User: The target is a GntR family transcriptional regulator of bglA from Carnobacterium, possibly just one domain of it: MRKYRLVADQLLEEITHGKYKNELRLPTEEDLIVAYSVSKSTLRNAIDVLVDKSILYRVQGSGIYIRKPIYPDTITINSIKGFKEEFKNKKIHSKVIKLEQVEADAEISFKLQCEIGTPVYFVNRIRYVENEPFSIEYSYFNKNIIPYLGKEIAEKSIYNYIENDLNLSIGFADKYISVEKLSKIDSDHLQLNESDPSMVTEETVFLSNGKVFNHSKVIHNYKYAKFFALAKNR

The starting design is an 84-residue minibinder: SEEARELVEKFRRLAEYVREMSRRFDGEDAEQLRSFAEYLRVLAERYEADAGDDGAADQIRRSLKRAFELLVAVFRRIEARRRR

A model of the two together, with the target as the first chain:
């Protein structure tokens, strides 16, 4: 694990359970460098990790502030996280409804920005948080980029597999959010009623080199899903 | 490093073994093994390119252990299907 990530984990612990738990502002960067006995660049990278997670924000000329969102257990819109990382303090599991290899038709080809006929993996999963059905996922993965995707992987974190087992660098994602009425099938899986509302996210996910490797549609249980974004006036 | 290059060679030999094993199967089982062999081959190529980097041997060793774990899971799924 890189040194700055260890520092970020330590700092997060102090913010969540430790000496900064009731603070709105961190000590200065200079004070933190001394407290953690690390280089300036290591500390800045650690803080950047927490800024990217919407835990902290910087005010030029003033300092580093701790964000205090009023709702717990939110889905952060402006980050790319695996389900386990997003809910790491919760009991989670996944059920794979379907995992198959197909050839990209025109629609899949458009969404994955690949040629028609490209081999892809289709994954349909139900995600659970604290034993409640939280979401249903319909995902396509470009097999030319991800040569193997088995059920044992799909039952856990696919993004962890892509980053740590395939050593691919996930770069950025385009996220589209809408509301739809639940189908019979989706409502049965979510233990809801047909036509109940659902917040739907549709994502195109890119490697750092700009290649699209994944397109996902996620249908959320309206009783539990709450979304969060930090909007900046620039 | 020399250790990193030896580990890359182990990856290549594993990929070859899995690809050869796939020929003993048909249908979905064979395809799953071919896909896994391709995964191993792609990783071996990437690790060869980076074999000189600091910490390469440790990273490759962890990846090889993970690849064996996944391969065991692959064979267990194949065995379960063949029992049906």
């Amino acid at each position: 694990m890189r040194k700055y990530r260890l520092v970020a984990d330590q700092l997060l612990e102090e913010i969540t359970h430790g000496k900064y738990k009731n603070e709105l502002r961190l000590p200065t960067e200079e004070d933190l460098i001394v407290a953690y006995s690390v280089s300036k660049s290591t500390l800045r990278n650690a803080i950047d990790v927490l800024v990217d997670k919407s835990i902290l924000y910087r005010v030029q000329g003033s300092g580093i502030y701790i964000r205090k969102p009023i709702y717990p257990d939110t889905i952060t819109i402006n980050s790319i996280k695996g389900f386990k990382e997003e809910f790491k303090n919760k009991k989670i599991h996944s059920k794979v409804i379907k995992l198959e290899q197909v050839e990209a038709d025109a629609e899949i080809s458009f969404k994955l920005q690949c040629e028609i006929g490209t081999p892809v993996y289709f994954v349909n999963r139900i995600r659970y948080v604290e034993n409640e059905p939280f979401s249903i996922e319909y995902s396509y993965f470009n097999k030319n980029i991800i040569p193997y995707l088995g059920k044992e992987i799909a039952e856990k974190s696919i993004y962890n597999y892509i980053e740590n087992d395939l050593n691919l660098s996930i770069g950025f994602a385009d996220k589209y959010i809408s509301v739809e009425k639940l189908s019979k099938i989706d409502s049965d899986h979510l233990q809801l009623n047909e036509s109940d509302p659902s917040m739907v996210t549709e994502e195109t996910v890119f490697l750092s080199n700009g290649k699209v490797f994944n397109h996902s549609k996620v249908i959320h249980n309206y009783k539990y899903a709450k979304f969060f974004a930090l909007a900046k006036n620039r | 490093s020399e250790e990193a290059r030896e580990l890359v060679e182990k990856f290549r030999r594993l990929a070859e073994y899995v690809r050869e094993m796939s020929r003993r199967f048909d249908g979905e089982d064979a395809e799953q093994l071919r896909s896994f062999a391709e995964y191993l081959r792609v990783l071996a190529e990437r690790y060869e390119a980076d074999a000189g980097d600091d910490g390469a041997a440790d990273q490759i060793r962890r990846s090889l252990k993970r690849a064996f774990e996944l391969l065991v899971a692959v064979f267990r799924r194949i065995e379960a299907r063949r029992r049906r």

Where do they meet?

Model: The binder's second and third helices cover a patch of target loops and helices. Helix 2 sets Phe36 and Tyr39 against target Tyr148, and Tyr39 and Leu43 against target Leu166. On helix 3, Leu70 meets target Ile153, while Arg66 and Arg77 form salt bridges with target Asp165 and Glu152, respectively. All structures and outcomes here come from computation, not from measurement.

User: Call the best design so far the parent. What does G55E do to it?

Model: Predicted binding is essentially unchanged, so the parent stays. Binder position 55 lies in a loop, where neither glycine nor glutamate keeps hold of the target.

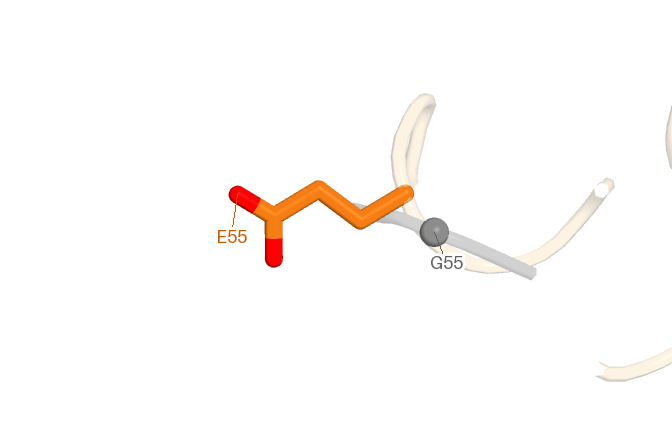
G55E, with no target residue near enough to draw; close-ups show the old side chain in gray, the new in orange and target residues in blue. Dashes in these pictures mark polar contacts in a single prediction; the text counts only contacts that most of the models share.

User: What about Q32F?

Model: This variant is predicted to bind worse and is dropped. On binder helix 2, Gln32 grazes target Tyr148, whereas phenylalanine rests against target Leu99. Despite that hydrophobic contact, a bulky nonpolar ring seems a poor fit here.

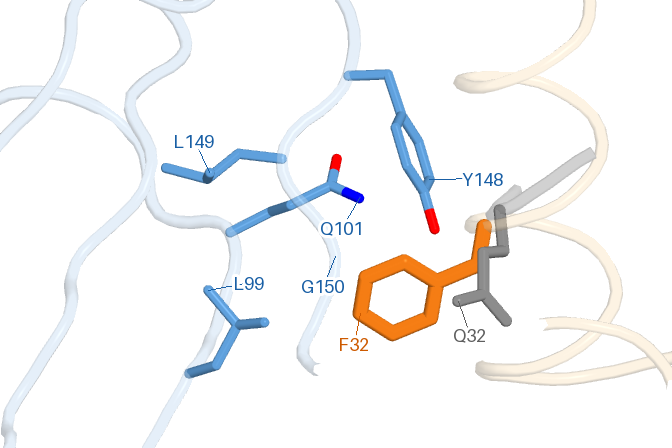
Q32F with target Leu99, Gln101 and Tyr148.

User: And Q32E, at the same position?

Model: Glutamate is predicted to improve binding, and this variant becomes the parent. Like glutamine, it only brushes target Tyr148, so the contacts don't explain the gain. The two side chains are similar in size, which suggests that the negative charge matters.

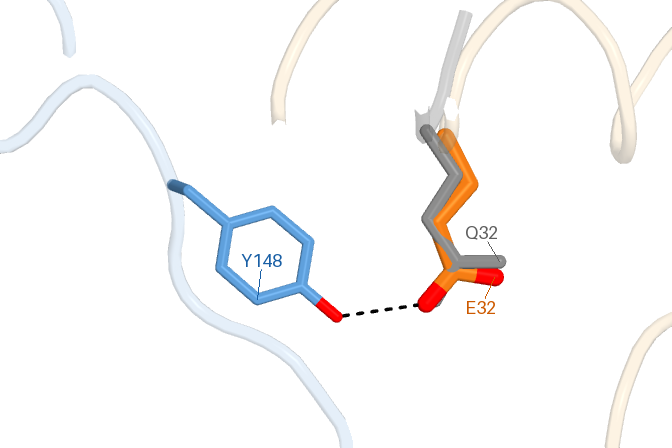
Q32E beside target Tyr148.

User: How does E32I+F36E+R46L fare?

Model: It is predicted to bind far worse and is discarded. The binder adopts a different pose. Its Phe36 lies against target Tyr148 in the parent, and its Arg46 hydrogen-bonds to the backbone of target Leu166. In the variant, Glu36 bonds to target His17, Leu46 meets target Arg5, Ala8 and Asp9, and Ile32 has no lasting partner. Removing an aromatic contact and a hydrogen bond together may undermine the original pose, but no single change can be blamed.

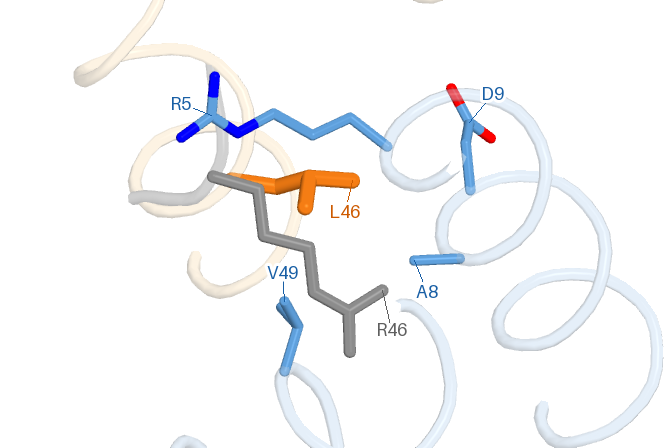
R46L with target Arg5, Ala8, Asp9 and Val49, the old binder laid onto the new pose.

User: What happens with L43M?

Model: The change is predicted to improve binding and is carried forward. Both side chains reach from helix 2 to target Leu166, but methionine is unbranched and more flexible, so it may fit that hydrophobic surface more closely. Binder Glu31 also gains a hydrogen bond to target Gln101, which could contribute.

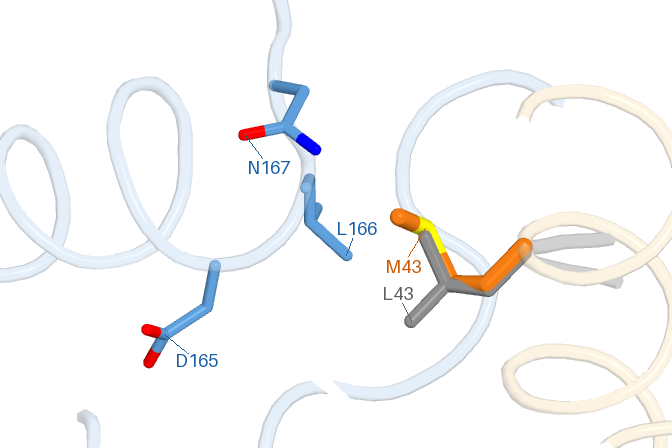
L43M near target Asp165, Leu166 and Asn167.

User: And F36V+Y39F+L70I?

Model: Binding is predicted to stay about level, and the parent is kept. Binder Val36 still meets target Tyr148, and Phe39 retains tyrosine's contacts with target Pro147, Tyr148 and Leu166. Binder position 70 trades target Glu152 and Ile153 for Tyr148. The hydroxyl of Tyr39 looks dispensable, although new contacts, including a hydrogen bond from binder Gln59 to target Asn167, could mask a loss.

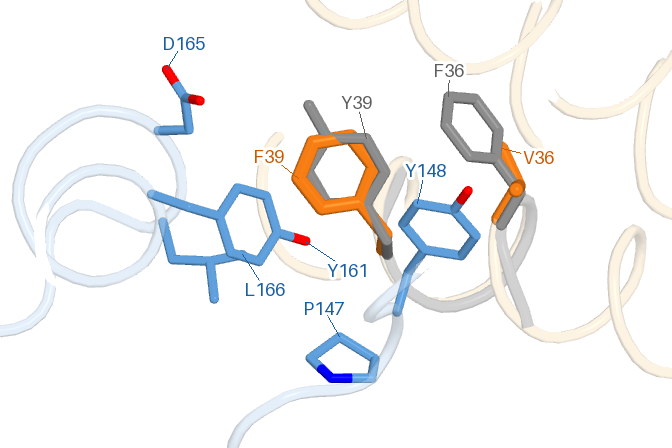
Y39F and F36V with target Pro147, Tyr148 and Leu166.

User: What does G55E do on the current parent?

Model: Again it makes no real difference to predicted binding and isn't adopted. The loop residue still doesn't engage the target. Binder Tyr47 loses its hydrogen bond to target Asn167, apparently at little cost.

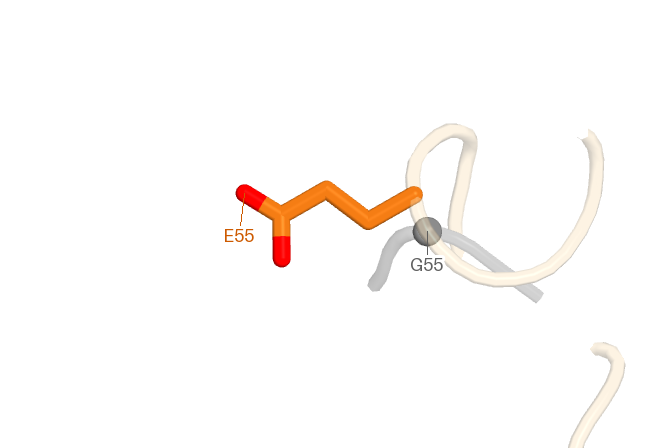
G55E, with no target residue close enough to show.

User: How about E31K+E32M+L70F?

Model: Together these are predicted to impair binding, so the parent stands. Binder Lys31 only skims target Gln101, without the hydrogen bond that Glu31 makes. Met32 stays in slight contact with target Tyr148 but carries no charge. The larger Phe70 adds target Tyr161 and Asp165 to its existing neighbours, Glu152 and Ile153. Losing the glutamates may outweigh that added packing, or the ring may crowd the site.

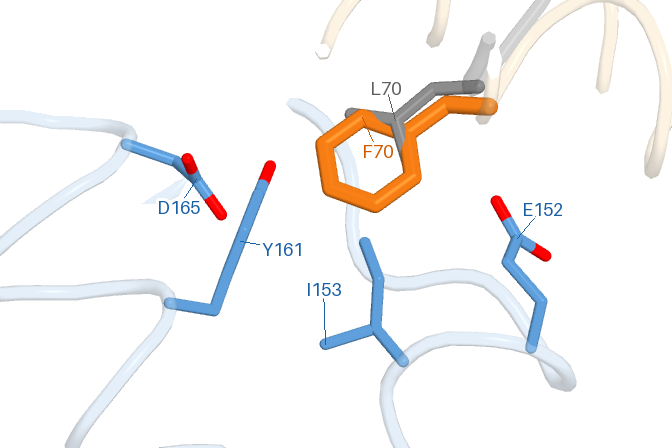
L70F among target Glu152, Ile153, Tyr161 and Asp165.

User: What comes of Y39T?

Model: This variant is predicted to bind much worse and is set aside. Binder Tyr39 spans target Pro147, Tyr148 and Leu166, while the short threonine instead hydrogen-bonds to the Tyr148 backbone. Binder Glu31 also leaves target Gln101 for a salt bridge with Lys143. Since the variant containing Phe39 holds level, the likely loss is the ring's broad hydrophobic coverage.

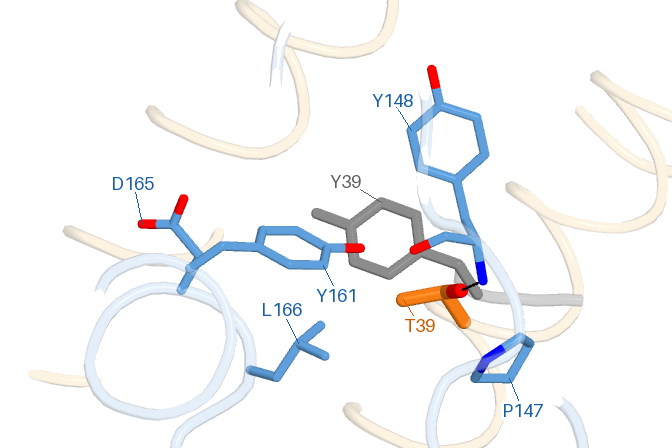
Y39T facing target Pro147, Tyr148 and Leu166.

User: And D53T?

Model: Predicted binding hardly moves, and the change isn't kept. Neither residue at this binder loop position settles against the target. Elsewhere, binder Glu32 gains a hydrogen bond to target Tyr148, and binder Leu70 loses touch with target Glu152.

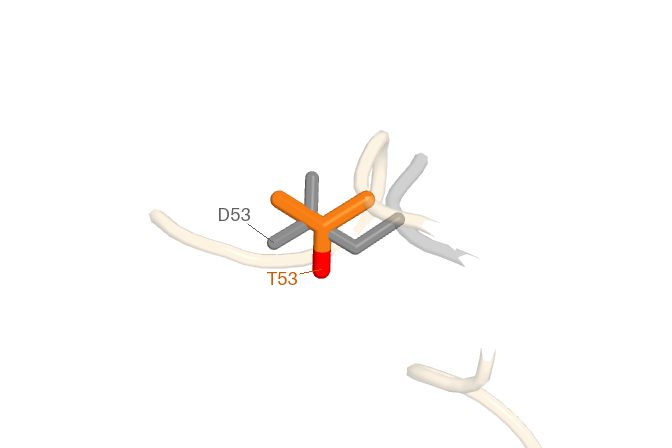
D53T, with no target residue in drawing range.

User: What about E32Q+M43Q+V74I?

Model: The combination is predicted to impair binding severely, leaving the parent in place. Binder Gln43 hydrogen-bonds to the backbone of target Asp165, giving up methionine's packing against Leu166. Binder positions 32 and 74 keep their contacts with target Tyr148, but Glu31 parts from target Gln101 and Arg46 from target Leu168. A polar amide probably suits the Leu166 surface poorly, though the variant also reverses the earlier Q32E change, so the causes can't be separated.

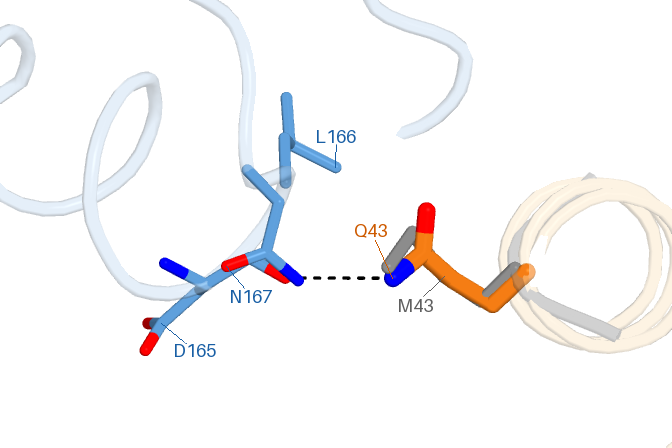
M43Q beside target Asp165, Leu166 and Asn167.

User: What does D50A do?

Model: It is predicted to bind about as well as the parent, which stays. Binder position 50 is on helix 2, but neither aspartate nor alanine has a regular partner on the target. Binder Glu31 loses its packing against target Gln101, with little apparent effect.

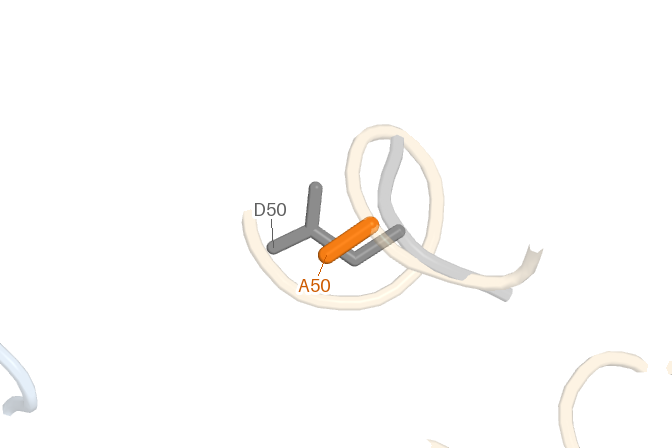
D50A, with no target residue near enough to appear.

User: And F36L+R46A+R77K?

Model: These changes are predicted to impair binding greatly and are dropped. Binder Leu36 still touches target Tyr148. Lys77 keeps arginine's hydrogen bond to target Tyr148 and salt bridge with Glu152, but not its packing against Lys151. Ala46 loses both the bond to the target's Leu166 backbone and the contact with Leu168. That truncation is a plausible cause, but it isn't tested alone, and other contacts shift too.

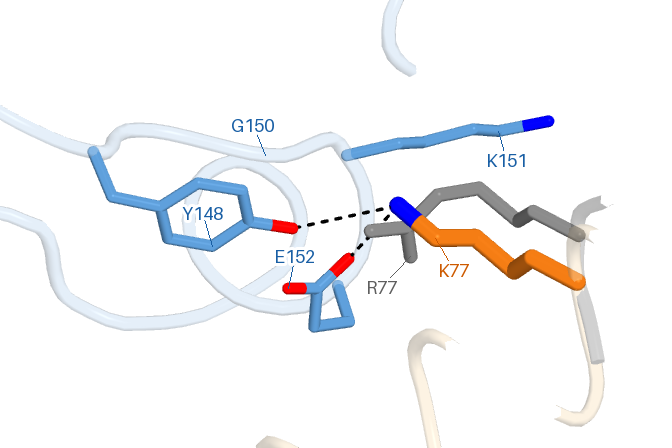
R77K with target Tyr148, Gly150, Lys151 and Glu152.

User: How does D29H+Q59M+F75L fare?

Model: This variant is predicted to bind better and becomes the parent. The changed residues' contacts don't explain why: binder positions 29 on helix 2 and 75 on helix 3 have no lasting target partner, and position 59 on helix 3 only grazes target Asn167, before and after. The effect may be indirect. Binder Glu32 now lies against target Tyr148 and hydrogen-bonds to it, though close to the like-charged target Glu152, while binder Glu31, Ala73 and Val74 lose packing contacts.

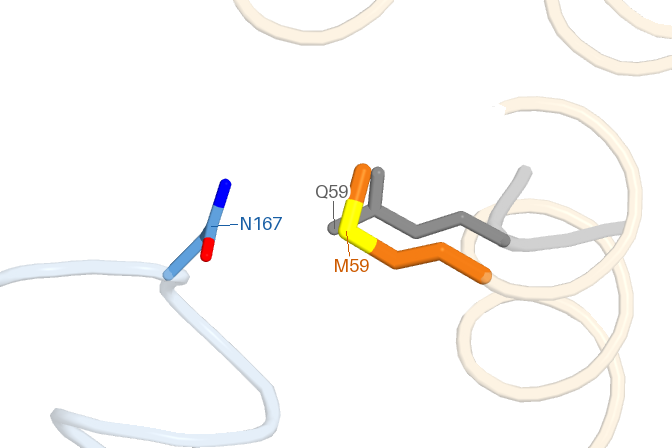
Q59M near target Asn167.

User: What happens with R77W?

Model: With tryptophan the design is predicted to bind far worse, so arginine stays. Both side chains reach from helix 3 to target Lys151, but the neutral ring cannot form the salt bridge with target Glu152. Binder Arg46 also loses its hold on target Leu166 and Leu168, and Arg66 its hydrogen bond to the target's Asn164 backbone. The lost charge or added bulk may unsettle the wider interface.

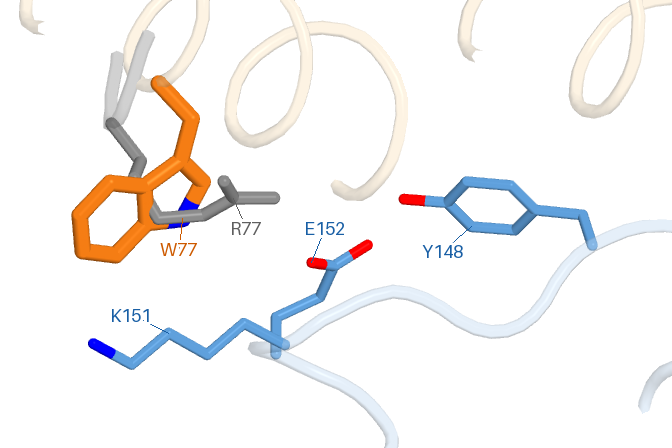
R77W with target Tyr148, Lys151 and Glu152.

User: And E32V?

Model: Valine is predicted to impair binding sharply and isn't adopted. Binder Glu32 nestles against target Tyr148 and hydrogen-bonds to it, whereas the short, nonpolar valine scarcely reaches it. Binder Arg66 also loses its bond to target Asn164. Removing the like charge near target Glu152 evidently doesn't compensate, nor do new contacts such as a salt bridge from binder Arg77 to target Glu155. Valine's low helix propensity may add to the cost.

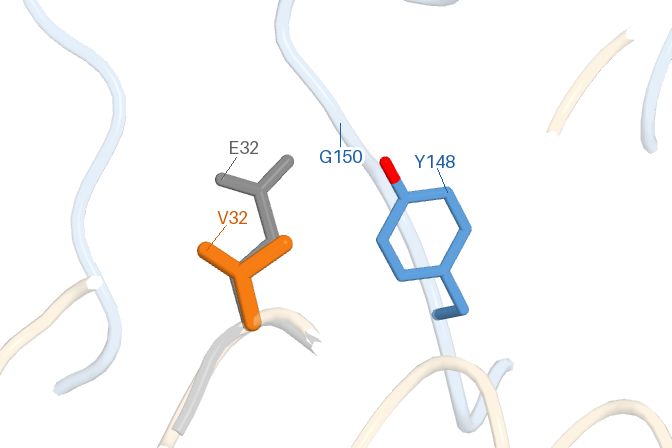
E32V beside target Tyr148 and Gly150.

User: Which design comes out best overall?

Model: The one carrying D29H+Q32E+L43M+Q59M+F75L. It is predicted to bind far better than the start, and its interface is modelled with confidence: SEEARELVEKFRRLAEYVREMSRRFDGEHAEELRSFAEYLRVMAERYEADAGDDGAADMIRRSLKRAFELLVAVLRRIEARRRR

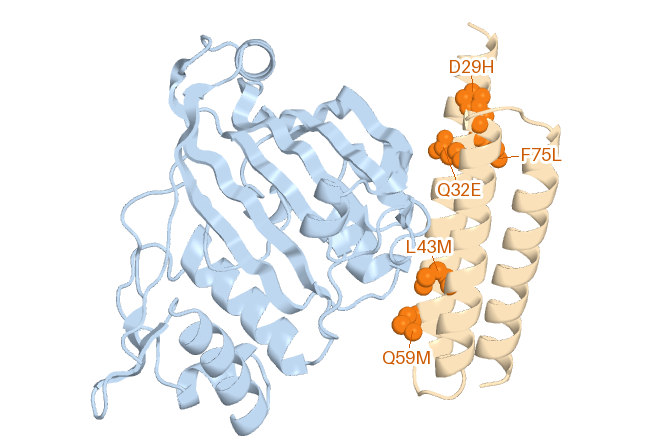
The whole final complex, with the target pale blue, the binder pale orange and side chains that differ from the start as orange spheres.

User: So what does this target want from a binder?

Model: The predictions favor a hydrophobic centre with polar and charged residues around it. On binder helix 2, that means an aromatic ring at 39 across target Pro147, Tyr148 and Leu166, methionine at 43 against target Leu166, and probably a nonpolar residue at 36 against target Tyr148. Glutamate is preferred at binder position 32, where it can hydrogen-bond to that same tyrosine. On helix 3, Leu70 covers target Ile153, and arginine at 77 pairs with target Glu152.

Binder Glu31, Arg46 and Arg66 also look worth keeping for their bonds to target Gln101, the Leu166 backbone and Asp165, respectively, although none is changed alone.

The predictions argue against replacing the ring at binder position 39 with a small polar residue, putting nonpolar residues at 32 or placing tryptophan at 77. The changes at binder positions 50, 53 and 55 make little difference, but the joint gain from 29, 59 and 75 suggests that residues with little direct contact can still matter.